Nanobody edits against a RES domain-containing protein

The binder covers a largely hydrophobic surface formed by helices and a glycine-rich tail on a RES domain-containing protein from Sphingomonadales. Every structure here, and every gain, loss or lack of change, is computed rather than measured.

Target sequence: MDVWPDNWPIVRAFTAISTQWRTAPIGMGAYRYLGLDYTAAKAGLEMAGITVTAEQWKGVRVMERAATIELNGGEG

Starting nanobody: QVQLVESGGALVQPGGSLRLSCAASGFPIEYGIVRWYRQAPGKEREWVAGMIGILDHTSYEDSVKGRFTISRDDARNTVYLQMNSLKPEDTAVYYCNVILLGNYWGQGTQVTVSS

Predicted starting complex, target first:
């Protein structure tokens, strides 16, 4: 069973906004990632012509949380 | 649906090298958050390395930095962990983890470093 056609809108949306991170400097040239900037993300989706449902947005949030952990150094 | 299969684990002498593979089916691995974990007998599973392909981001646990390199081959839908300068403390079952909407794990591949 291939679940990818149903999941592509979520992946497409996350990919389109995955450059819009909020960060805070933590010294020594390092940054802590705080999560996506939702105002910038909303604007980016609109300009890209991408529409997501509330249910699909939950999937985007799953990807955001996982990515934030990795950007902050894995378990961290 | 999604399947992850690790391979490449072997017995190797200290100082040696191995390349582990994590082959994905059912989705393009390029869009996942990919991580390698390892678990030695009697110890908790620990994070080793991670990758976000769409961001060209990689990260490594301190004890493996400079020795291990994570990479991918999108044509083969596979992620690799190149392990150099292996030490006995690297002995573990190595697991591939991918987060792409769901949280997916492979079955693991045994790496043993001993003389």
């Amino acid at each position: 069973m291939d679940v990818w056609p149903d999941n592509w809108p979520i992946v497409r949306a996350f990919t389109a906004i995955s450059t819009q991170w909020r960060t805070a400097p933590i010294g020594m040239g390092a940054y802590r990632y705080l999560g996506l900037d939702y105002t910038a993300a909303k604007a980016g989706l609109e300009m890209a012509g991408i529409t997501v449902t509330a249910e699909q947005w939950k999937g985007v949030r799953v990807m955001e949380r996982a990515a934030t952990i990795e950007l902050n150094g894995g378990e961290g | 649906q999604v399947q992850l299969v690790e391979s490449g684990g072997a017995l190797v002498q200290p100082g040696g090298s191995l390349r582990l593979s994590c082959a994905a089916s059912g989705f393009p691995i390029e869009y996942g958050i990919v991580r390698w974990y390892r678990q030695a007998p009697g110890k908790e599973r620990e994070w080793v390395a991670g990758m976000i392909g769409i961001l060209d981001h990689t990260s490594y646990e301190d004890s493996v930095k400079g020795r291990f390199t994570i990479s991918r081959d999108d044509a083969r839908n596979t992620v690799y962990l190149q392990m150099n300068s292996l030490k006995p403390e690297d002995t573990a079952v190595y697991y591939c983890n991918v987060i792409l909407l769901g949280n997916y794990w492979g079955q693991g591949t045994q790496v043993t470093v001993s003389s």

Numbering runs sequentially along each chain, without an antibody scheme. At the start, the binder's CDR1 loop lies against target Trp4, Trp8 and Val11 and reaches Ala66 and Ala67. CDR2 covers the area around target Phe14, Glu70 and Leu71, CDR3 sits around Ile10 and Met63, and the framework meets the tail. Each design is made from, and compared with, the best so far, called the parent sequence.

1. Q: Does Leu100Lys hurt or help binding? A: It is predicted to hurt. In CDR3, leucine rests against target Trp4 and Met63, whereas lysine only grazes Asn7, Gly59, Val62 and Met63. Neighbouring binder Leu101 also loses Met63. A flexible, charged side chain probably suits this greasy patch poorly.

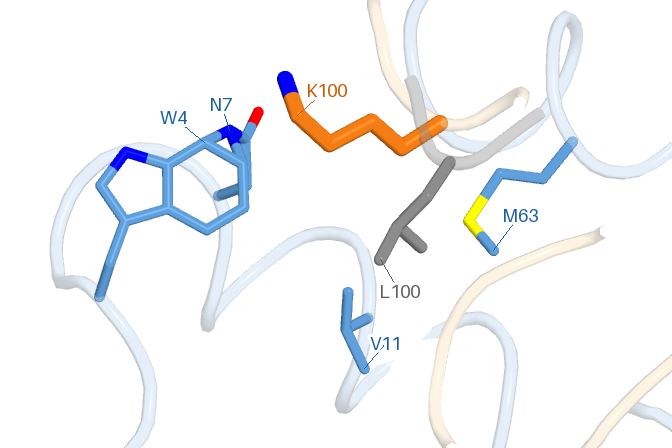
Leu100Lys near target Trp4, Asn7, Val11 and Met63, with the old side chain gray, the new one orange and target residues blue. Each close-up shows one of several predicted models, with close polar atoms joined by dashes; the text follows the consensus of the predictions, so the two can differ.

2. Q: Is the Tyr31Met variant worth pursuing for binding? A: No, it is expected to bind far worse. The CDR1 tyrosine lies against target Trp8 and Val11, and with methionine the binder cannot be placed reliably. The broad aromatic ring may provide support that a slender chain cannot.

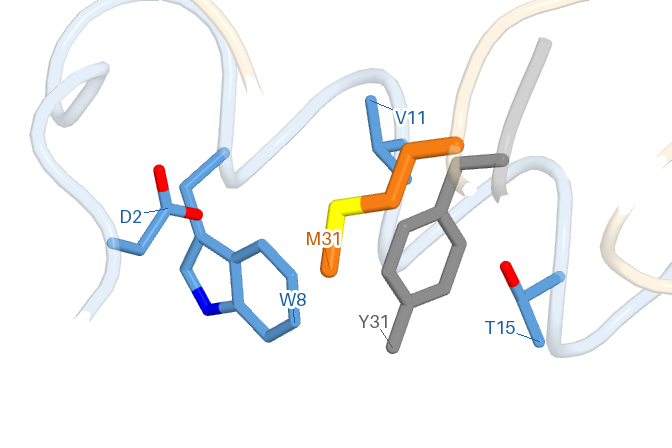
Tyr31Met with target Trp8, Val11 and Thr15.

3. Q: Does Ser59Thr reduce how well the binder holds on? A: No, the modelled hold is about the same. Threonine keeps this CDR2 position's hydrogen bond to target Glu70 and adds contact with Gly73, while binder Trp47 and Leu55 shed some contacts. Either small hydroxyl side chain seems to serve, and serine stays.

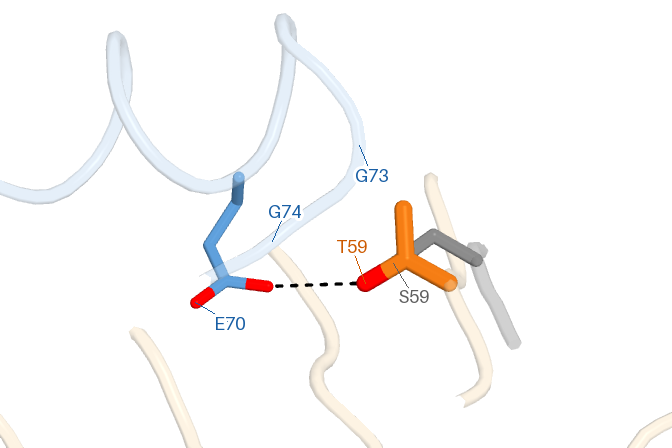
Ser59Thr with target Glu70, Gly73 and Gly74.

4. Q: Is binding gained or reduced with Ile33Leu + Leu100Met? A: Predicted binding is greatly reduced. In the parent sequence, CDR1 Ile33 meets target Ala66, Ala67 and Glu70, and binder Leu100 meets Trp4 and Met63. The variant has no dependable pose. Both replacements are hydrophobic, which suggests that shape matters, but neither can be blamed separately.

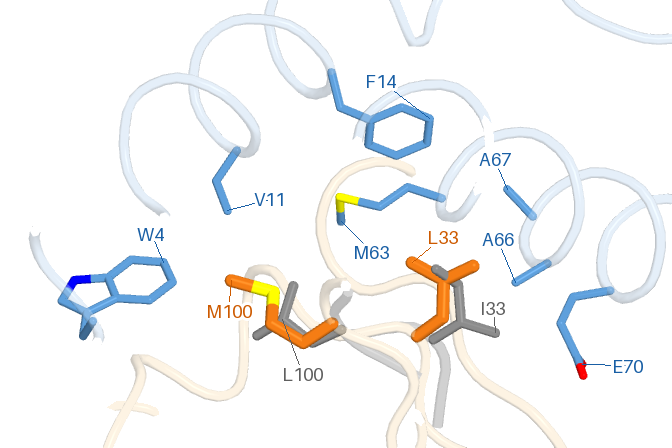
Ile33Leu + Leu100Met with target Trp4, Met63, Ala66, Ala67 and Glu70.

5. Q: Would Gly26Lys make the binder better? A: Probably, yes; predicted binding improves. The CDR1 glycine makes a backbone hydrogen bond to target Trp4, which lysine merely brushes. Elsewhere, binder His57 gains a hydrogen bond to target Glu70, and binder Leu55 loses Leu71. The local contacts do not explain the gain. Lys26 joins the parent sequence.

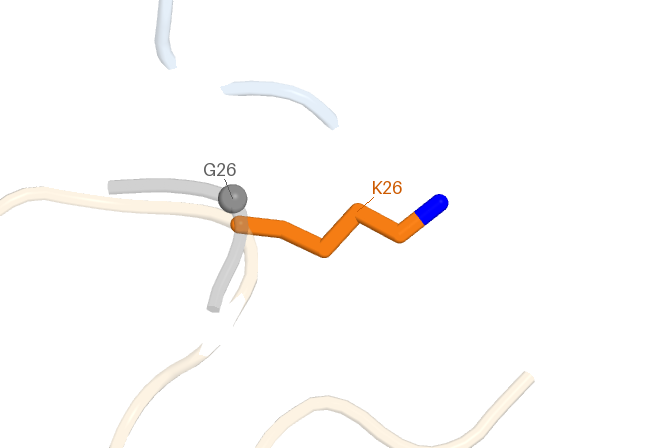
Gly26Lys, with no target residue close enough to draw.

6. Q: Would Ile99Leu count as an affinity-maturing edit? A: No, it sharply erodes computed affinity. In CDR3, leucine keeps isoleucine's contact with target Ala66 and adds Val62. However, binder His57 loses a hydrogen bond and its packing against target Glu70. That distant loss may contribute, though it hardly explains so large a drop.

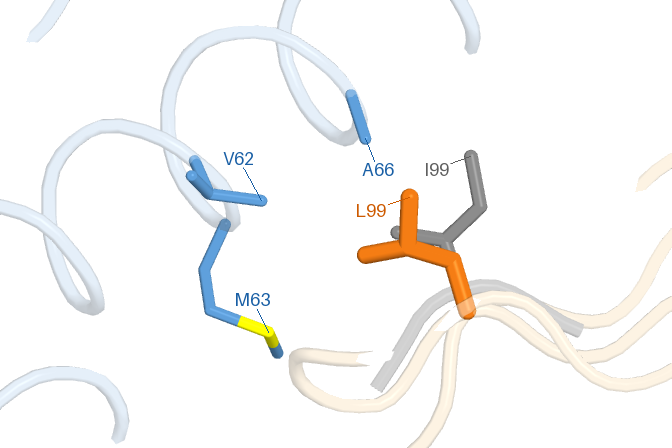
Ile99Leu with target Val62, Met63 and Ala66.

7. Q: Does Gly53Leu hurt or help binding? A: Neither, by prediction. This CDR2 position has no consistent target contact before or after. Binder Arg35 and Tyr37 gain polar links to target Glu75, while binder Ile33 and His57 lose interactions with Glu70. These shifts may cancel, and the parent sequence stands.

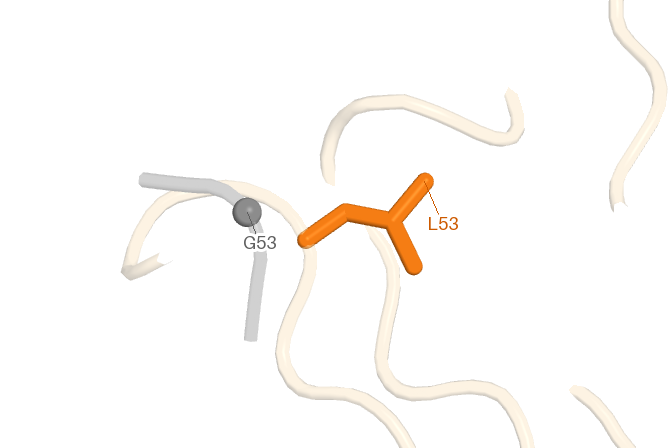
Gly53Leu, with no target residue within drawing range.

8. Q: Is Ile99Leu + Gly102Arg worth pursuing for binding? A: Yes, it is predicted to bind better. Leu99 again adds target Val62 to Ala66, and binder Tyr37 gains a hydrogen bond and packing with target Glu75. Since Ile99Leu alone does badly in the same parent sequence, adding Arg102 makes the difference. Yet this CDR3 position has no steady target contact with either residue, so its effect may come through loop shape or charge. Both edits are carried forward.

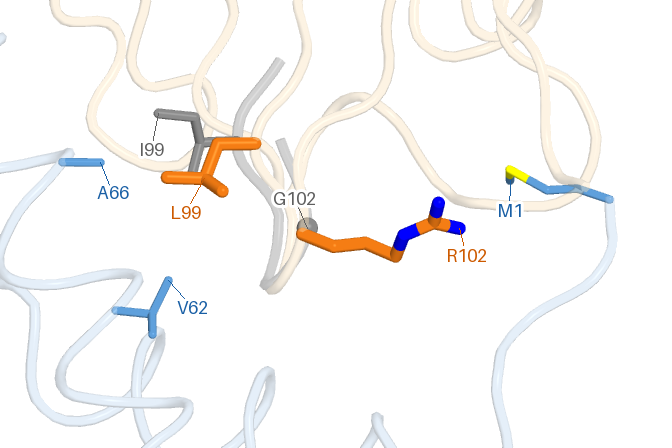
Ile99Leu + Gly102Arg with target Met1, Val62 and Ala66.

9. Q: Does Ser59Tyr loosen the binder's hold? A: Yes, the modelled hold is much weaker. Tyrosine still hydrogen-bonds to target Glu70, but leans on that residue instead of Gly73. Binder Tyr37 loses target Glu75, and binder Ile33 loses Met63. Since threonine is tolerated here, the ring's bulk is the likely problem.

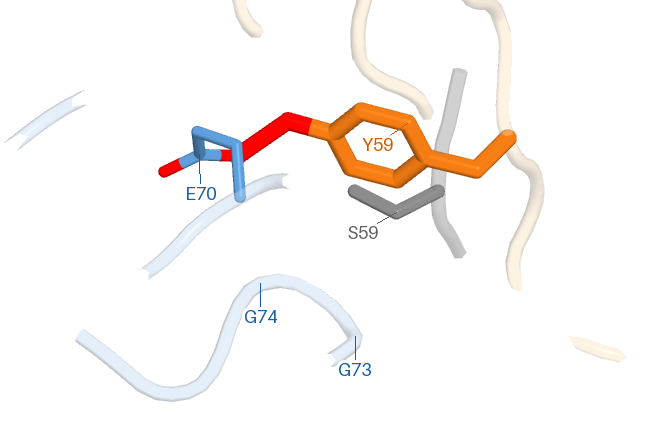
Ser59Tyr with target Glu70, Gly73 and Gly74.

10. Q: Is binding gained or reduced with Pro28Trp + Leu101Ile? A: Neither; predicted binding is about unchanged. In CDR1, tryptophan reaches target Trp4, where this parent sequence's proline has no stable contact. In CDR3, isoleucine keeps target Asn7 and Ile10 but gives up Gly59 and Met63. A gain may offset a loss, though the edits are not tested apart. Neither is kept.

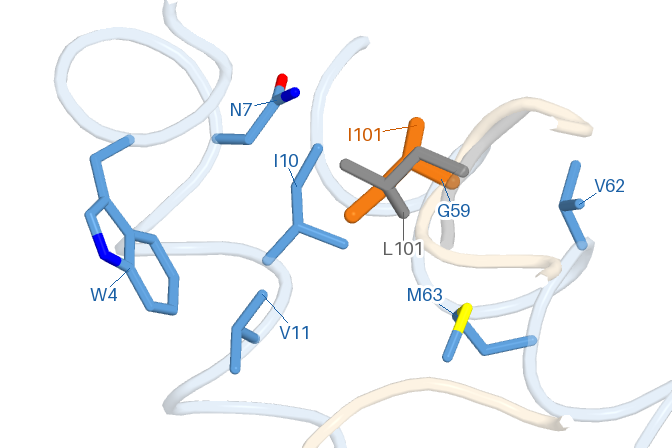
Leu101Ile with target Asn7, Ile10, Gly59 and Met63.

11. Q: Would Leu100Tyr make the binder better? A: Probably not; computed binding looks worse. Tyrosine keeps target Trp4 but exchanges Met63 for Val11, and a new salt bridge from binder Arg35 to target Glu70 does not compensate. A large, flat ring probably fits this site less well than leucine.

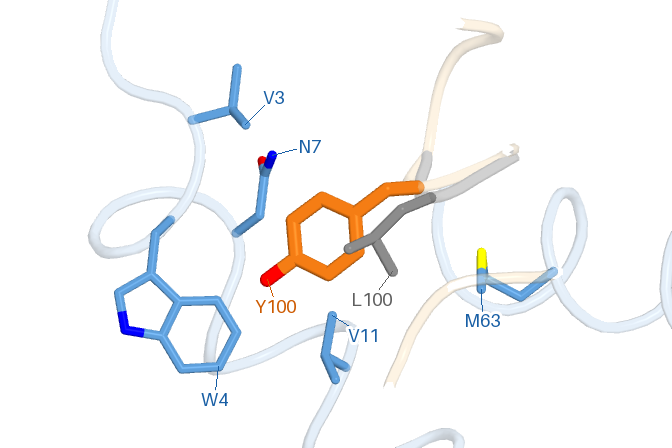
Leu100Tyr with target Trp4, Val11 and Met63.

12. Q: Would Ile52Leu count as an affinity-maturing edit? A: Yes, it raises predicted affinity. This CDR2 residue stays against target Ala67 and Leu71 but leaves Glu70, which gains a hydrogen bond from binder His57 and a backbone one with Ser59. Moving the side chain's branch outward may let these polar partners settle. Leu52 enters the parent sequence.

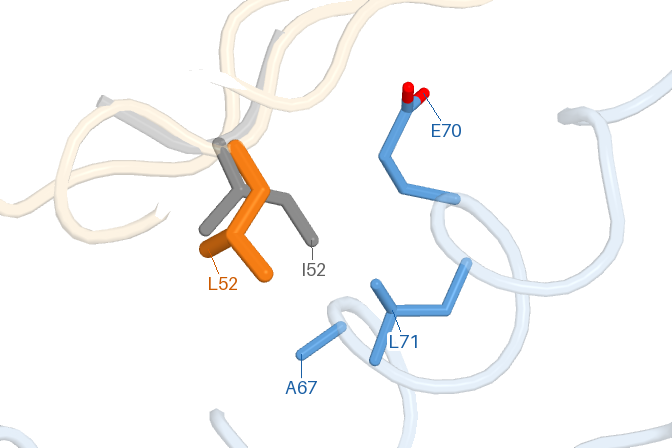
Ile52Leu with target Ala67, Glu70 and Leu71.

13. Q: Does Leu55Ser hurt or help binding? A: It is expected to hurt. The CDR2 leucine only skims target Ser18, Thr19, Trp21 and Leu71, but serine makes no lasting contact, and binder Ile54 loses target Thr15. Even loose hydrophobic cover appears useful here.

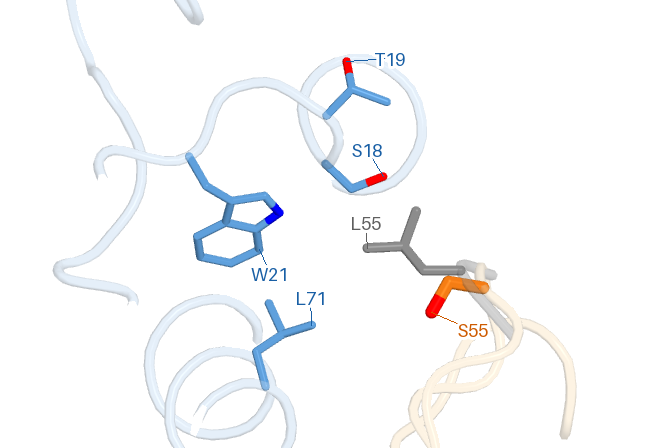
Leu55Ser with target Ser18, Thr19, Trp21 and Leu71.

14. Q: Is the Gly32Lys variant worth pursuing for binding? A: No, it is predicted to bind far worse. The CDR1 glycine lies just within reach of target Met63, and with lysine no trustworthy pose emerges. There may be no room for a long, charged side chain, or the loop may need glycine's backbone freedom.

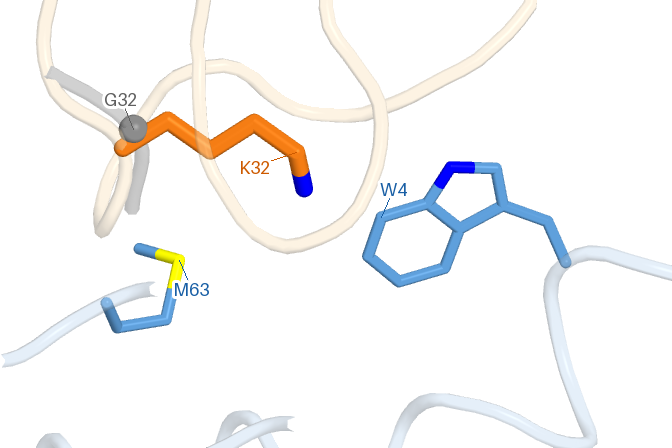
Gly32Lys laid onto the parent sequence's pose, with target Trp4 and Met63.

15. Q: Does Leu100Phe reduce how well the binder holds on? A: Yes, the computed hold is reduced. Phenylalanine keeps target Trp4 and Met63 and adds Asn7 and Val11, while binder Ile54 loses target Thr15. Touching more residues need not mean fitting better: as with tyrosine, the ring may be too bulky.

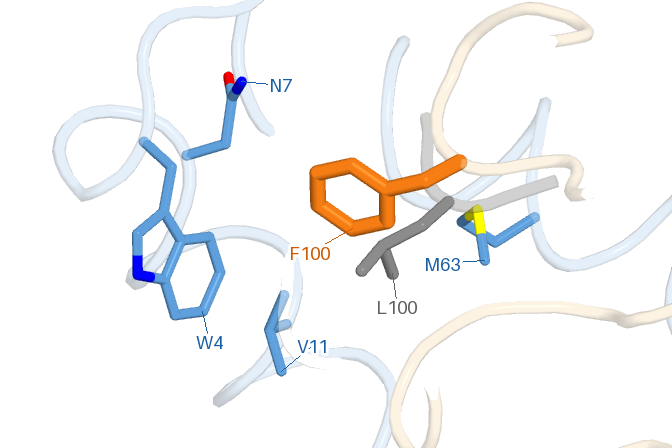
Leu100Phe with target Trp4, Asn7, Val11 and Met63.

16. Q: Is binding gained or reduced with Gly53Leu in the current parent sequence? A: Gained, according to the prediction. Position 53 still has no persistent target contact, but adjacent Leu52 now reaches target Glu70, while binder Ile54 loses Thr15. Leucine may reshape CDR2 indirectly. The same edit is neutral in design 7, so its benefit appears to depend on edits adopted since. It is kept.

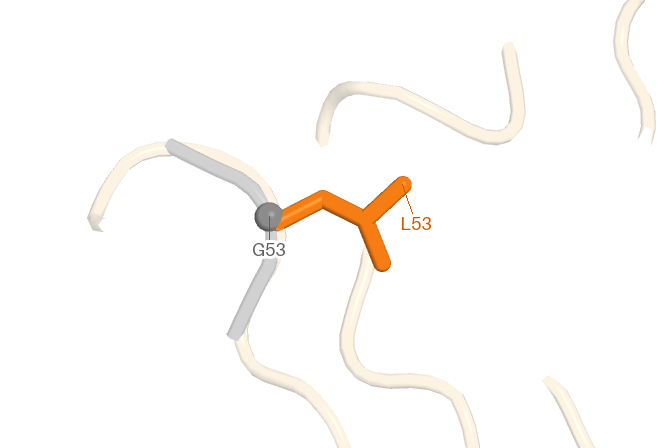
Gly53Leu, with no target residue near enough to show.

The best design is Gly26Lys + Ile52Leu + Gly53Leu + Ile99Leu + Gly102Arg. It has a confidently modelled interface and is predicted to bind far better than the start.

Final sequence: QVQLVESGGALVQPGGSLRLSCAASKFPIEYGIVRWYRQAPGKEREWVAGMLLILDHTSYEDSVKGRFTISRDDARNTVYLQMNSLKPEDTAVYYCNVLLLRNYWGQGTQVTVSS

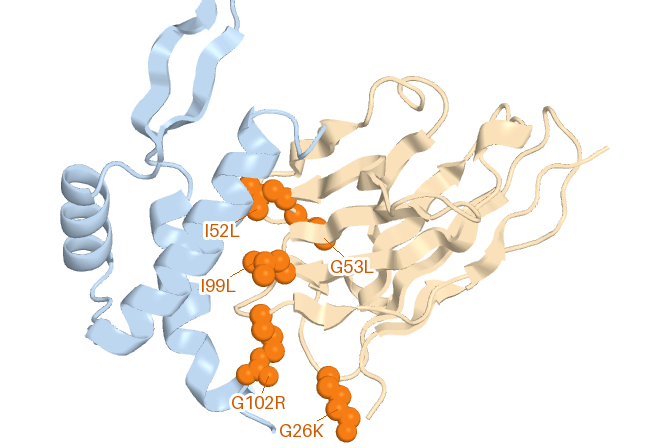
The whole final complex, with the target pale blue, the binder pale orange and side chains that differ from the start as orange spheres.

Against this target, the predictions favor closely fitting hydrophobic side chains over the helices. Binder Phe27, Pro28 and an aromatic Tyr31 cover target Trp4, Trp8 and Val11. Leucine at binder position 100 spans target Trp4 and Met63, flanked by Leu99 and Leu101. Binder Ile33 and Leu52 cover the stretch from target Ala66 to Leu71, Ile54 meets target Phe14, and position 55 does better with leucine than serine.

The favored polar contacts centre on the target's glutamates. Binder His57 and a small hydroxyl residue at 59 hydrogen-bond to Glu70, while Arg35 forms a salt bridge and Tyr37 a hydrogen bond with Glu75, beside Trp47 on the tail. Binder positions with little direct contact also count: the predictions favor Lys26, Leu53 once the other edits are present, and Arg102 alongside Leu99.

They disfavor lysine or the tested aromatic rings at binder position 100, methionine at 31, lysine at 32, tyrosine at 59, the pair Ile33Leu + Leu100Met, and Leu99 without Arg102.